Side-chain recognition between a minibinder and the GILT-like protein ZK669.3

A surface that mixes aromatic rings with charged groups poses two problems at once: a partner must cover the nonpolar area, and it must compensate any polar group that it cuts off from water. The site examined here, on the GILT-like protein ZK669.3 of Caenorhabditis elegans, was of this kind. Its helices presented tryptophan, tyrosine and methionine among acidic and basic residues, next to a loop containing proline and lysine.

The target sequence was: KDKGANGDMVNIVAFGEGRCSDTSYWMKWHWLPMWRMLGSTGRINFDYHPYGIKTTCVDSESADDVVCDCHHGNRECLLNQLQACVIEALPNFEDYMEVVTCIQGKQNISMAAEVCFEGPTKLDRTKMMECAESRHGRKLFSDQENIVAQMAPEMDWAPWILINGTRYKEAEEDLWQFLCDRFIDPRPIHCPKKIVY

The starting binder, of 81 residues, was: SVRELMKETVEDAIDTIQKERKKKPMRYAVEVIQYMAEFIEDEDLRKRLQKKLKELAKYVEEGDFDKAEEVLKQIRDIANQ

In silico complex, binder last:
Amino acid sequence: KDKGANGDMVNIVAFGEGRCSDTSYWMKWHWLPMWRMLGSTGRINFDYHPYGIKTTCVDSESADDVVCDCHHGNRECLLNQLQACVIEALPNFEDYMEVVTCIQGKQNISMAAEVCFEGPTKLDRTKMMECAESRHGRKLFSDQENIVAQMAPEMDWAPWILINGTRYKEAEEDLWQFLCDRFIDPRPIHCPKKIVY
Amino acid sequence: SVRELMKETVEDAIDTIQKERKKKPMRYAVEVIQYMAEFIEDEDLRKRLQKKLKELAKYVEEGDFDKAEEVLKQIRDIANQ
């Protein structure tokens, strides 16, 4: 659900890939620090889509199923699908990003399952793994093609970061600083010193 | 508090350097922790952390990940005081 906001609400949408090192670095060193320092402002809305570049999906109408090839192989598809299942189960990004960031960059979904479902979200590990490996998980993943077509038809890199509907490479490189300098007014206390461009 | 958030970020950096000994993620870690350190109100603590963060940045750029890890642990210890 969209939340109404007082002042400048910032809507961030990110697309990424479960085995993409640039997505992993962005989550750990740009998204997470931003959220730690600015989340309490109430000014941030966020949506994550585990769907990236060089992905090809083929529907099988007779099997009511879909098979995808992902940029970094089948292990990436499975991680994306697990993340999509988590997002389906936890509609609030504050809850699902805790789990999504844990899953990100793991060697495979079994290793992610060993550690990523122990937090306060109380997701059922067995149900999440069944979803990720099922036709439902594949469908959740592949349906994101429609989201890409609508929001990011020119996407040619991962992670792909939109702020208020516009792609910014700066958001990939220093999300915290960029939001502070360009998008959140009045400037929050926990913002780095403004950069003169 | 920012000090507590910085400690969480330092733990992330220690975990990262132990799992992958690469310059790129460690450069990001150094930058983030340096930004957070600027919000430490205690001037003596802030300056001690900033000095160690400069040492950390140097070892990361040299690719000396053993020394970088040692300095990260020192930063964690200083932040806990």
């Amino acid at each position: 659900k969209d939340k109404g906001a007082n002042g400048d609400m910032v809507n961030i949408v990110a697309f990424g890939e479960g085995r993409c090192s640039d997505t992993s670095y962005w989550m750990k060193w740009h998204w997470l620090p931003m959220w730690r320092m600015l989340g309490s402002t109430g000014r941030i809305n966020f949506d994550y889509h585990p769907y990236g570049i060089k992905t090809t999906c083929v529907d099988s109408e007779s099997a009511d199923d879909v098979v995808c090839d992902c940029h970094h192989g089948n292990r990436e598809c499975l991680l994306n699908q697990l993340q999509a299942c988590v997002i389906e189960a936890l509609p609030n990004f504050e809850d699902y990003m805790e789990v999504v960031t844990c899953i990100q960059g793991k060697q495979n979904i079994s290793m992610a399952a060993e550690v990523c479902f122990e937090g306060p979200t109380k997701l059922d590990r067995t149900k999440m793994m069944e979803c990720a490996e099922s036709r439902h998980g594949r469908k959740l993943f592949s349906d994101q093609e429609n989201i890409v077509a609508q929001m990011a038809p020119e996407m040619d890199w991962a992670p792909w970061i939109l702020i208020n509907g516009t792609r910014y490479k700066e958001a990939e490189e220093d999300l915290w600083q960029f939001l502070c300098d360009r998008f959140i007014d009045p400037r929050p206390i926990h913002c780095p010193k403004k950069i003169v461009y | 508090s920012v000090r507590e958030l910085m400690k969480e970020t330092v733990e992330d950096a220690i975990d990262t350097i132990q799992k992958e000994r690469k310059k790129k993620p460690m450069r990001y870690a150094v930058e983030v922790i340096q930004y957070m350190a600027e919000f430490i109100e205690d001037e003596d603590l802030r300056k001690r952390l900033q000095k160690k963060l400069k040492e950390l940045a140097k070892y990361v750029e040299e690719g000396d990940f053993d020394k970088a890890e040692e300095v990260l642990k020192q930063i964690r210890d200083i932040a806990n005081q």

All structures and effects on binding described here were computed, and are best read as plausible estimates rather than measurements.

The binder engaged the site with two helices. The first lay against target Lys28, Trp29 and Arg36, while the second ran from target Tyr25 past Trp176 to the loop around Pro192. In each round, mutations were made in the best binder so far, called the reference, and the variant was compared with it.

Round 1 tested T16E in the first helix, where binder Thr16 was hydrogen bonded to target Lys28. The prediction was that the variant would match the reference as a binder, and it was not kept. Glu16 formed a salt bridge with the same lysine, but binder Glu20 and Lys24 lost contacts with target Tyr25 and Asp22. The gain and the losses may have cancelled.

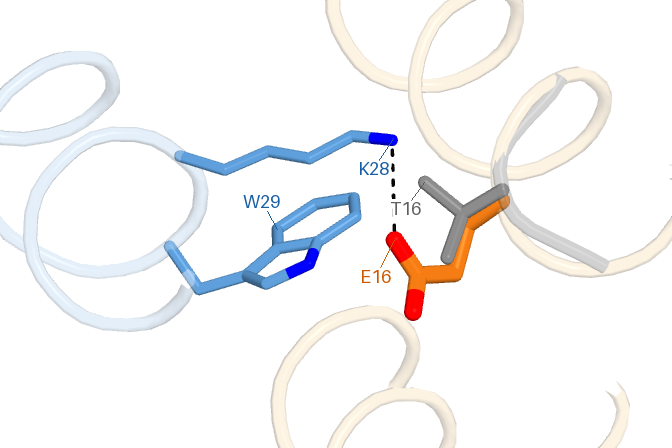
T16E beside target Lys28 and Trp29, with the old side chain in gray, the new one in orange and target residues in blue. These views use one predicted model apiece and draw its polar contacts as dashes; the description keeps to bonds found in a majority of the models.

Round 2 combined L5Q+M36Q. Binder Leu5, in the first helix, rested on target Arg36, and binder Met36, in the second, lay against target Met37 and Trp176. The variant's predicted affinity was far lower than that of the reference. Gln5 reached target Arg36 and Met37, while Gln36 only grazed the methionine's former partners. Placing two polar amides against largely nonpolar surfaces was probably costly, though their shares could not be separated here.

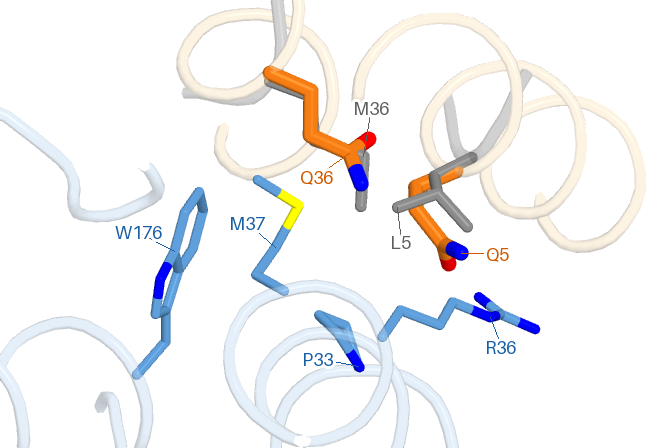
L5Q+M36Q with target Pro33, Arg36, Met37 and Trp176.

In round 3, Y28F removed the hydroxyl from binder Tyr28, a second-helix residue set among target Tyr25, Trp29 and His30. The modelled interface was less stable. Phe28 kept the first two partners but lost the histidine, suggesting that the hydroxyl extended the side chain's reach or helped to position its ring.

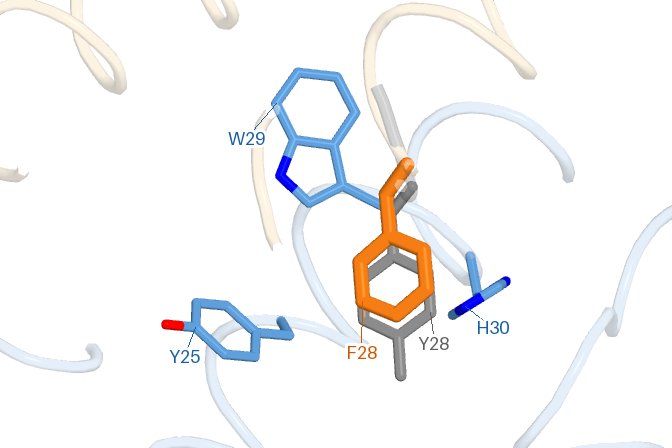
Y28F with target Tyr25, Trp29 and His30.

Round 4 introduced K24W at the start of the second helix, where binder Lys24 formed a salt bridge with target Asp22 and leaned on Tyr25. The mutation was predicted to be harmful to binding. Trp24 still met the tyrosine, but the salt bridge was gone, as were contacts from binder Glu20 and Tyr28 to that ring. Lysine presumably suited the position because it offered both a hydrocarbon stem and a positive tip.

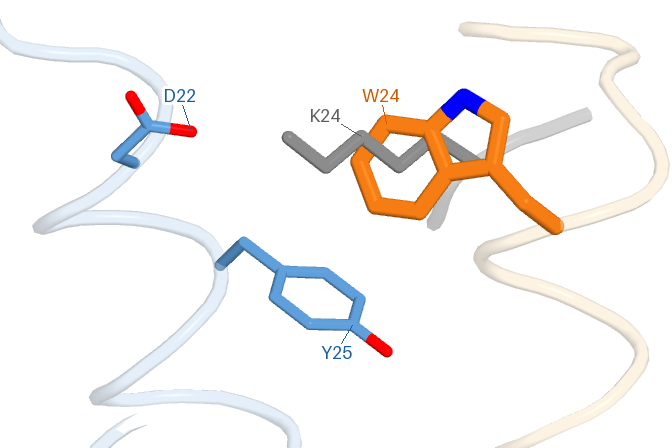
K24W with target Asp22 and Tyr25.

Round 5 tested D12L. Binder Asp12, in the first helix, touched target Trp29 and paired with Arg36. Predicted binding improved slightly, and the variant became the reference. Leu12 lay against target Lys28 and Trp29, and binder Val32 also reached the tryptophan. Better nonpolar cover of the indole may have just outweighed the lost polar contacts.

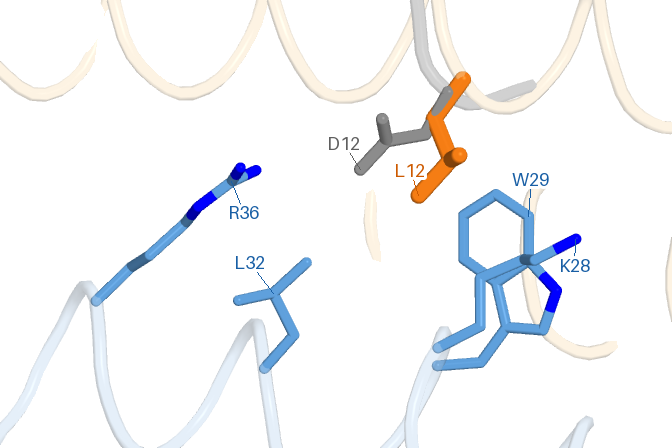
D12L with target Lys28, Trp29, Leu32 and Arg36.

In round 6, L12K replaced the leucine that now covered target Lys28 and Trp29. Computed binding was lower. Lys12 made neither contact and brought its charge close to target Arg36, so both repulsion and poorer packing probably contributed.

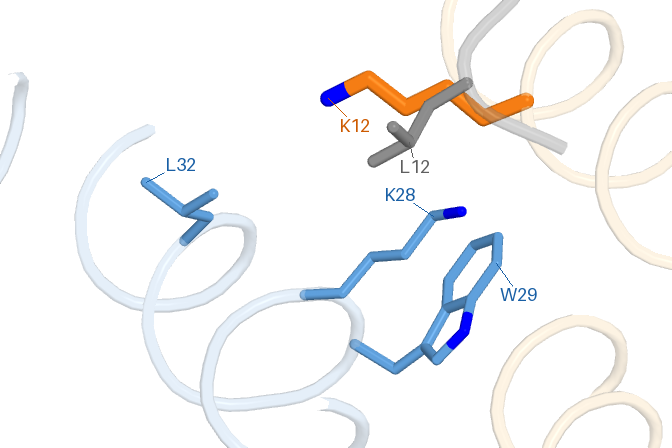
L12K with target Lys28, Trp29 and Leu32.

Round 7 examined T16L, exchanging the threonine bonded to target Lys28 for a hydrocarbon side chain. The reference was expected to remain the better binder. Leu16 settled on target Trp29, but the hydrogen bond disappeared and binder Leu12 lost its hold on both target residues. In this setting the two leucines, one helical turn apart, may have competed for the same surface.

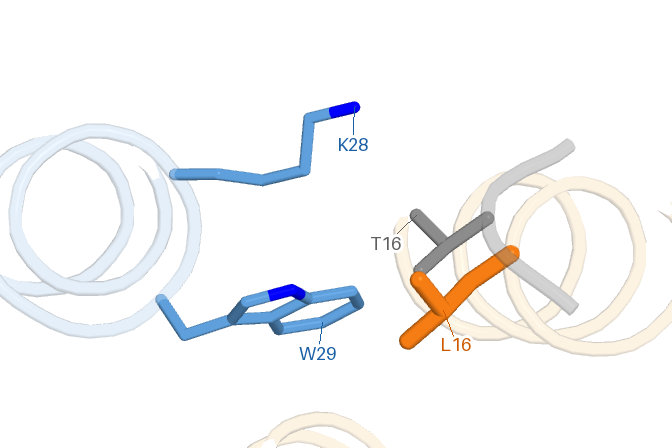
T16L with target Lys28 and Trp29.

Round 8 joined A29V+E31Y in the second helix. Binder Ala29 touched target Trp29, and binder Glu31 sat near the like charge of target Asp174. Predicted affinity fell far below that of the reference. Val29 stayed on the tryptophan, while Tyr31 hydrogen bonded to target Gln177 and the backbone of Lys193 and lay along the loop from Pro192 to Ile195. The whole binder shifted, however, and its Val2, Thr16 and Glu20 lost contacts. Either larger side chain could have forced the move, and the new contacts apparently did not repay it.

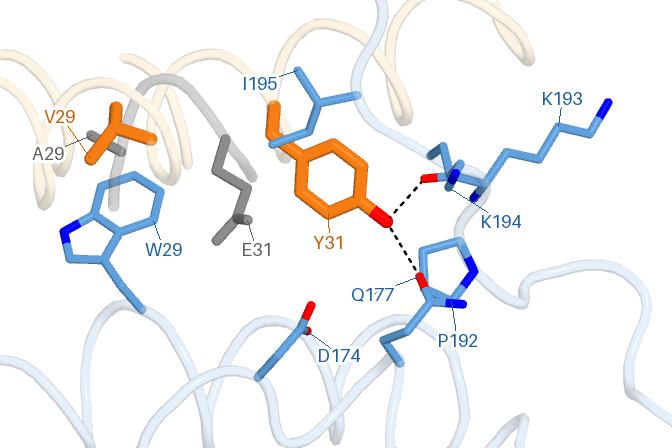
A29V+E31Y with target Trp29, Asp174, Gln177 and the loop from Pro192 to Ile195.

Round 9 tested E38Q, farther along the second helix, where binder Glu38 had no lasting contact with the target. The interface was predicted to be more stable, and the mutation joined D12L in the reference. Gln38 rested against target Pro192 and Lys193 and hydrogen bonded to the lysine's backbone, while binder Phe39 also reached the proline. An amide can donate a hydrogen bond where a carboxylate cannot, which plausibly explained the better fit to this loop.

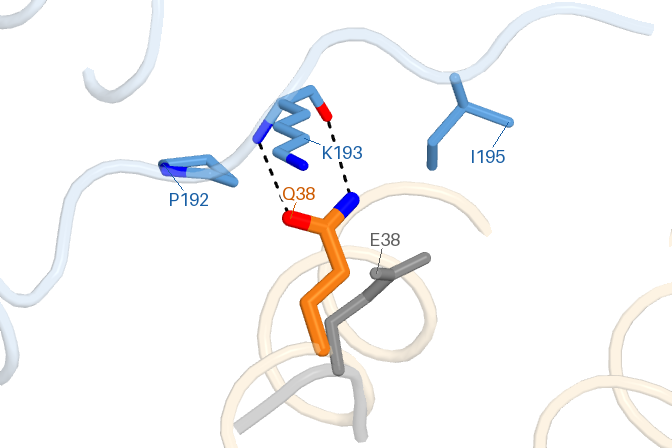
E38Q with target Pro192, Lys193 and Ile195.

Round 10 combined L12D+V32A. Binder Leu12 covered target Lys28 and Trp29, and binder Val32, in the second helix, spanned target Trp29 and Pro33. The pair was computed to be harmful to binding. Asp12 touched the tryptophan and regained its salt bridge with target Arg36, but Ala32 reached only the proline. Thinner cover of the indole from both helices was a likely cause.

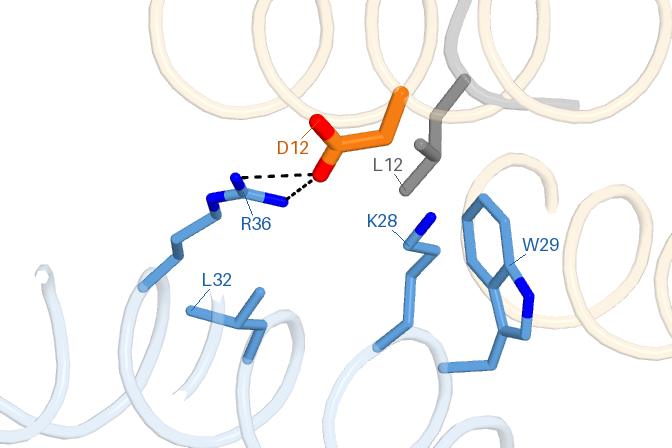
L12D with target Lys28, Trp29, Leu32 and Arg36.

Round 11 took M36Q alone, at the methionine lying against target Met37 and Trp176. Predicted binding held steady, and the reference was retained. Gln36 kept contact with the tryptophan, which apparently sufficed. This pointed to L5Q, or to the combination, as the source of the loss in round 2, although the reference had since changed.

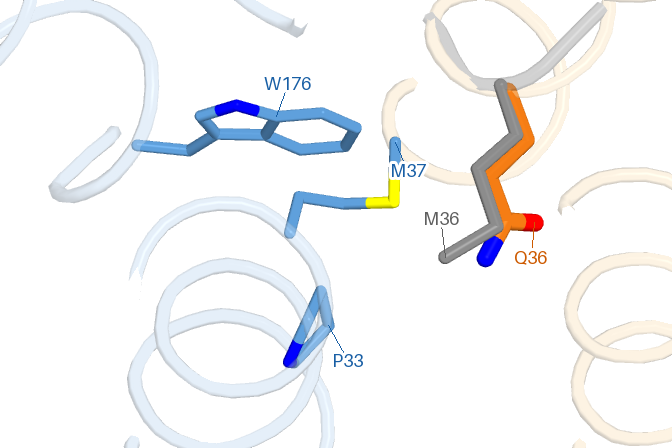
M36Q with target Pro33, Met37 and Trp176.

Round 12 repeated T16L, with binder Thr16 now touching target Trp29 as well as bonding to Lys28. Computed binding was about the same, and threonine stayed. Leu16 again met the tryptophan, but this time binder Leu12 lost only the lysine. Its surviving contact with the indole may explain why the result was milder than in round 7.

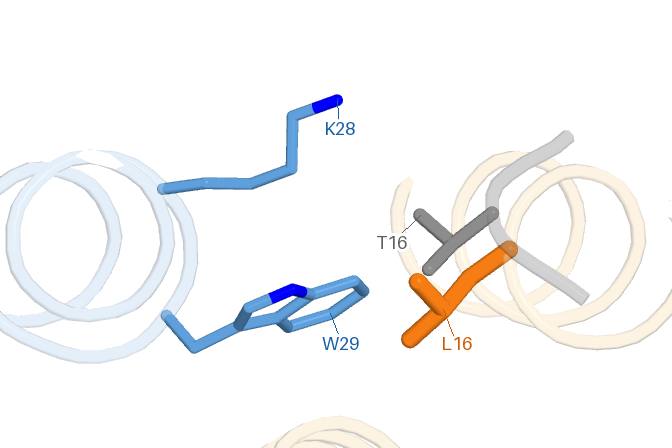
T16L beside target Lys28 and Trp29.

Round 13 applied L12D by itself, taking the leucine off target Lys28 and Trp29. The variant was expected to match the reference, which kept Leu12. Asp12 touched the tryptophan and paired with target Arg36, and binder Thr9 and Asp15 recovered polar contacts. The polar and nonpolar arrangements thus seemed nearly equivalent, in keeping with the small margin of round 5. The loss in round 10 therefore probably required V32A.

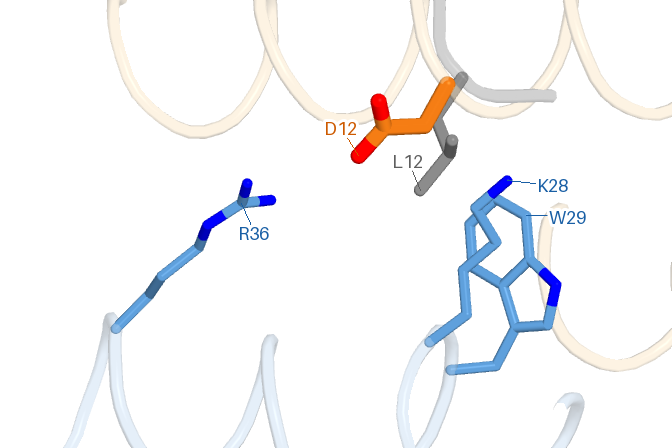
L12D with target Lys28, Trp29 and Arg36.

Round 14 tested F39V in the second helix, where binder Phe39 contacted target Met37, Trp176, His190, Cys191 and Pro192. The variant's predicted affinity was far lower. Val39 reached only the histidine. The phenyl ring had bridged helical and loop residues of the target, and a short, branched side chain presumably left much of that space unfilled.

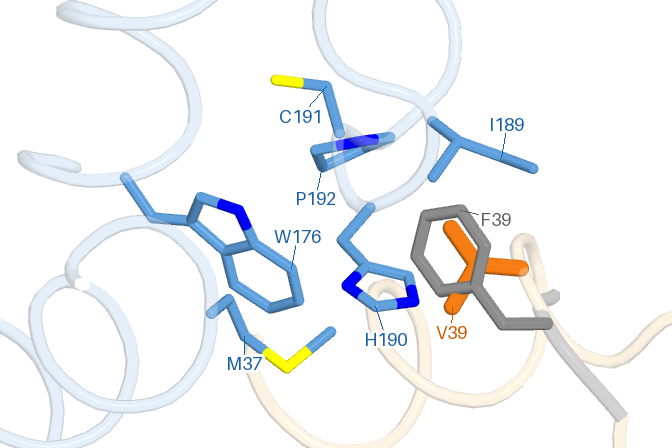
F39V with target Met37, Trp176 and the loop from Ile189 to Pro192.

Round 15 combined T9A+E31M. Binder Thr9, in the first helix, only brushed target Trp29, and binder Glu31 still faced target Asp174. The modelled interface was slightly more stable, and both mutations entered the reference. Ala9 remained marginal, whereas Met31 lay against the aspartate, and binder Ala13 took over from Thr16 on the tryptophan. Relief of charge repulsion was a reasonable explanation, but neither mutation was tested alone.

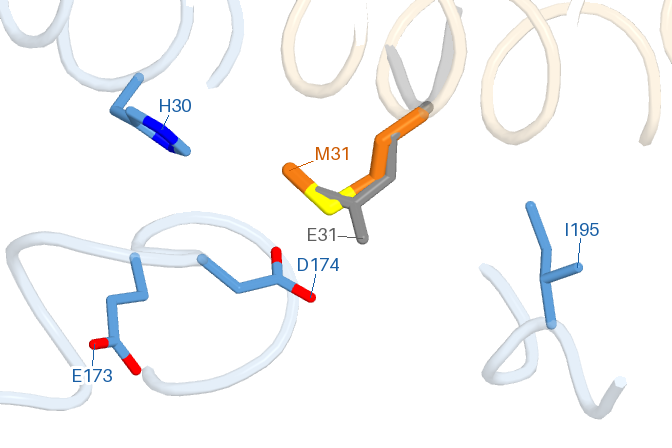
E31M with target His30, Glu173, Asp174 and Ile195.

Round 16 returned to L12D+V32A, with binder Leu12 still on target Lys28 and Trp29, and binder Val32 on target Trp29 and Pro33. The pair was predicted to be inconsequential for binding and was not adopted. Ala32 again lost the tryptophan, but Asp12 kept both of the leucine's partners, and binder Met36 gained the proline. These contacts may have cushioned a change that had been costly in round 10.

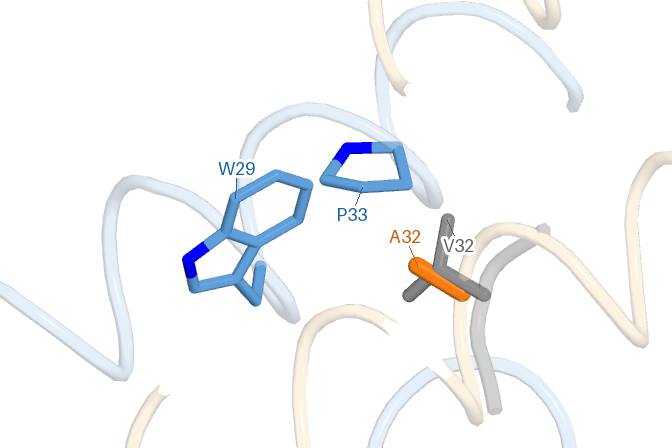
V32A with target Trp29 and Pro33.

Round 17 tested M31I, at the methionine resting on target Asp174. Predicted binding deteriorated. Ile31 left the aspartate and only skimmed target Tyr197, and binder Val2 lost target His190. Lack of charge was seemingly not enough here, and the long, flexible methionine probably reached a surface that the branched isoleucine could not.

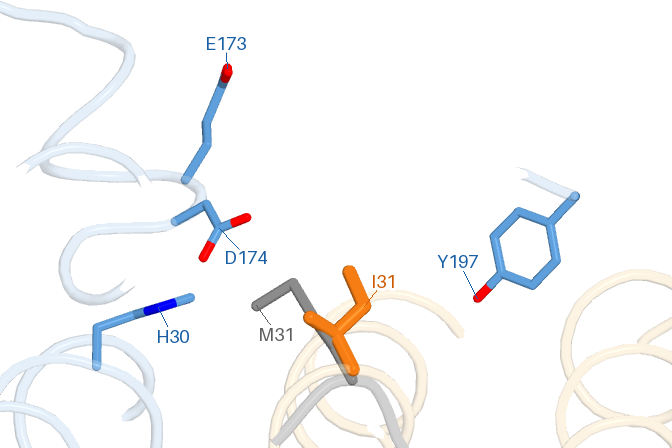
M31I with target His30, Glu173, Asp174 and Tyr197.

The best design was therefore the reference established in round 15, carrying T9A+D12L+E31M+E38Q. It was predicted to bind far better than the starting design, and its interface was modelled with confidence.

Its sequence was: SVRELMKEAVELAIDTIQKERKKKPMRYAVMVIQYMAQFIEDEDLRKRLQKKLKELAKYVEEGDFDKAEEVLKQIRDIANQ

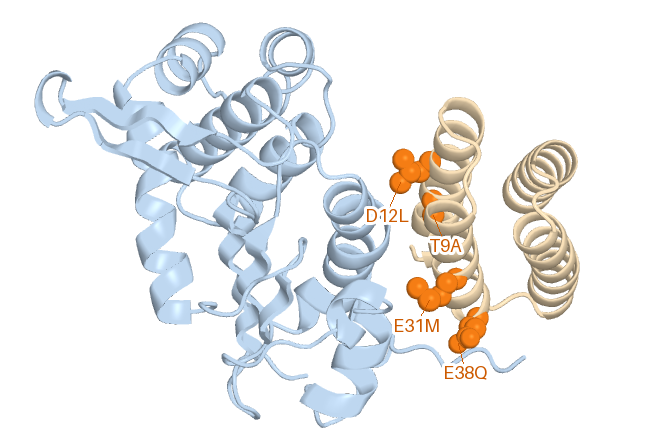
The whole final complex, with the target in pale blue, the binder in pale orange and the side chains that differ from the start as orange spheres.

Taken together, the predictions favored an interface carried largely by the binder's second helix. They called for a large aromatic residue at position 39, between target Met37, Trp176 and the loop, and for tyrosine at 28, among target Tyr25, Trp29 and His30. They also favored lysine at 24 opposite target Asp22, a neutral amide at 38 for the backbone of target Lys193 and, less certainly, a flexible, uncharged chain at 31 beside target Asp174. Binder Tyr35 made extensive contacts but was never varied. Around target Trp29, valine was the safer choice at binder position 32, and leucine had at most a slight edge over aspartate at 12. Nothing tried bettered threonine at 16, and position 36 tolerated glutamine as a single change.

The predictions disfavored shrinking binder Phe39, removing the hydroxyl of binder Tyr28, and placing tryptophan at 24, isoleucine at 31 or a positive charge at 12 near target Arg36. They also weighed heavily against glutamines at both 5 and 36, and against enlarging 29 and 31 together, which added local contacts but moved the binder on its site.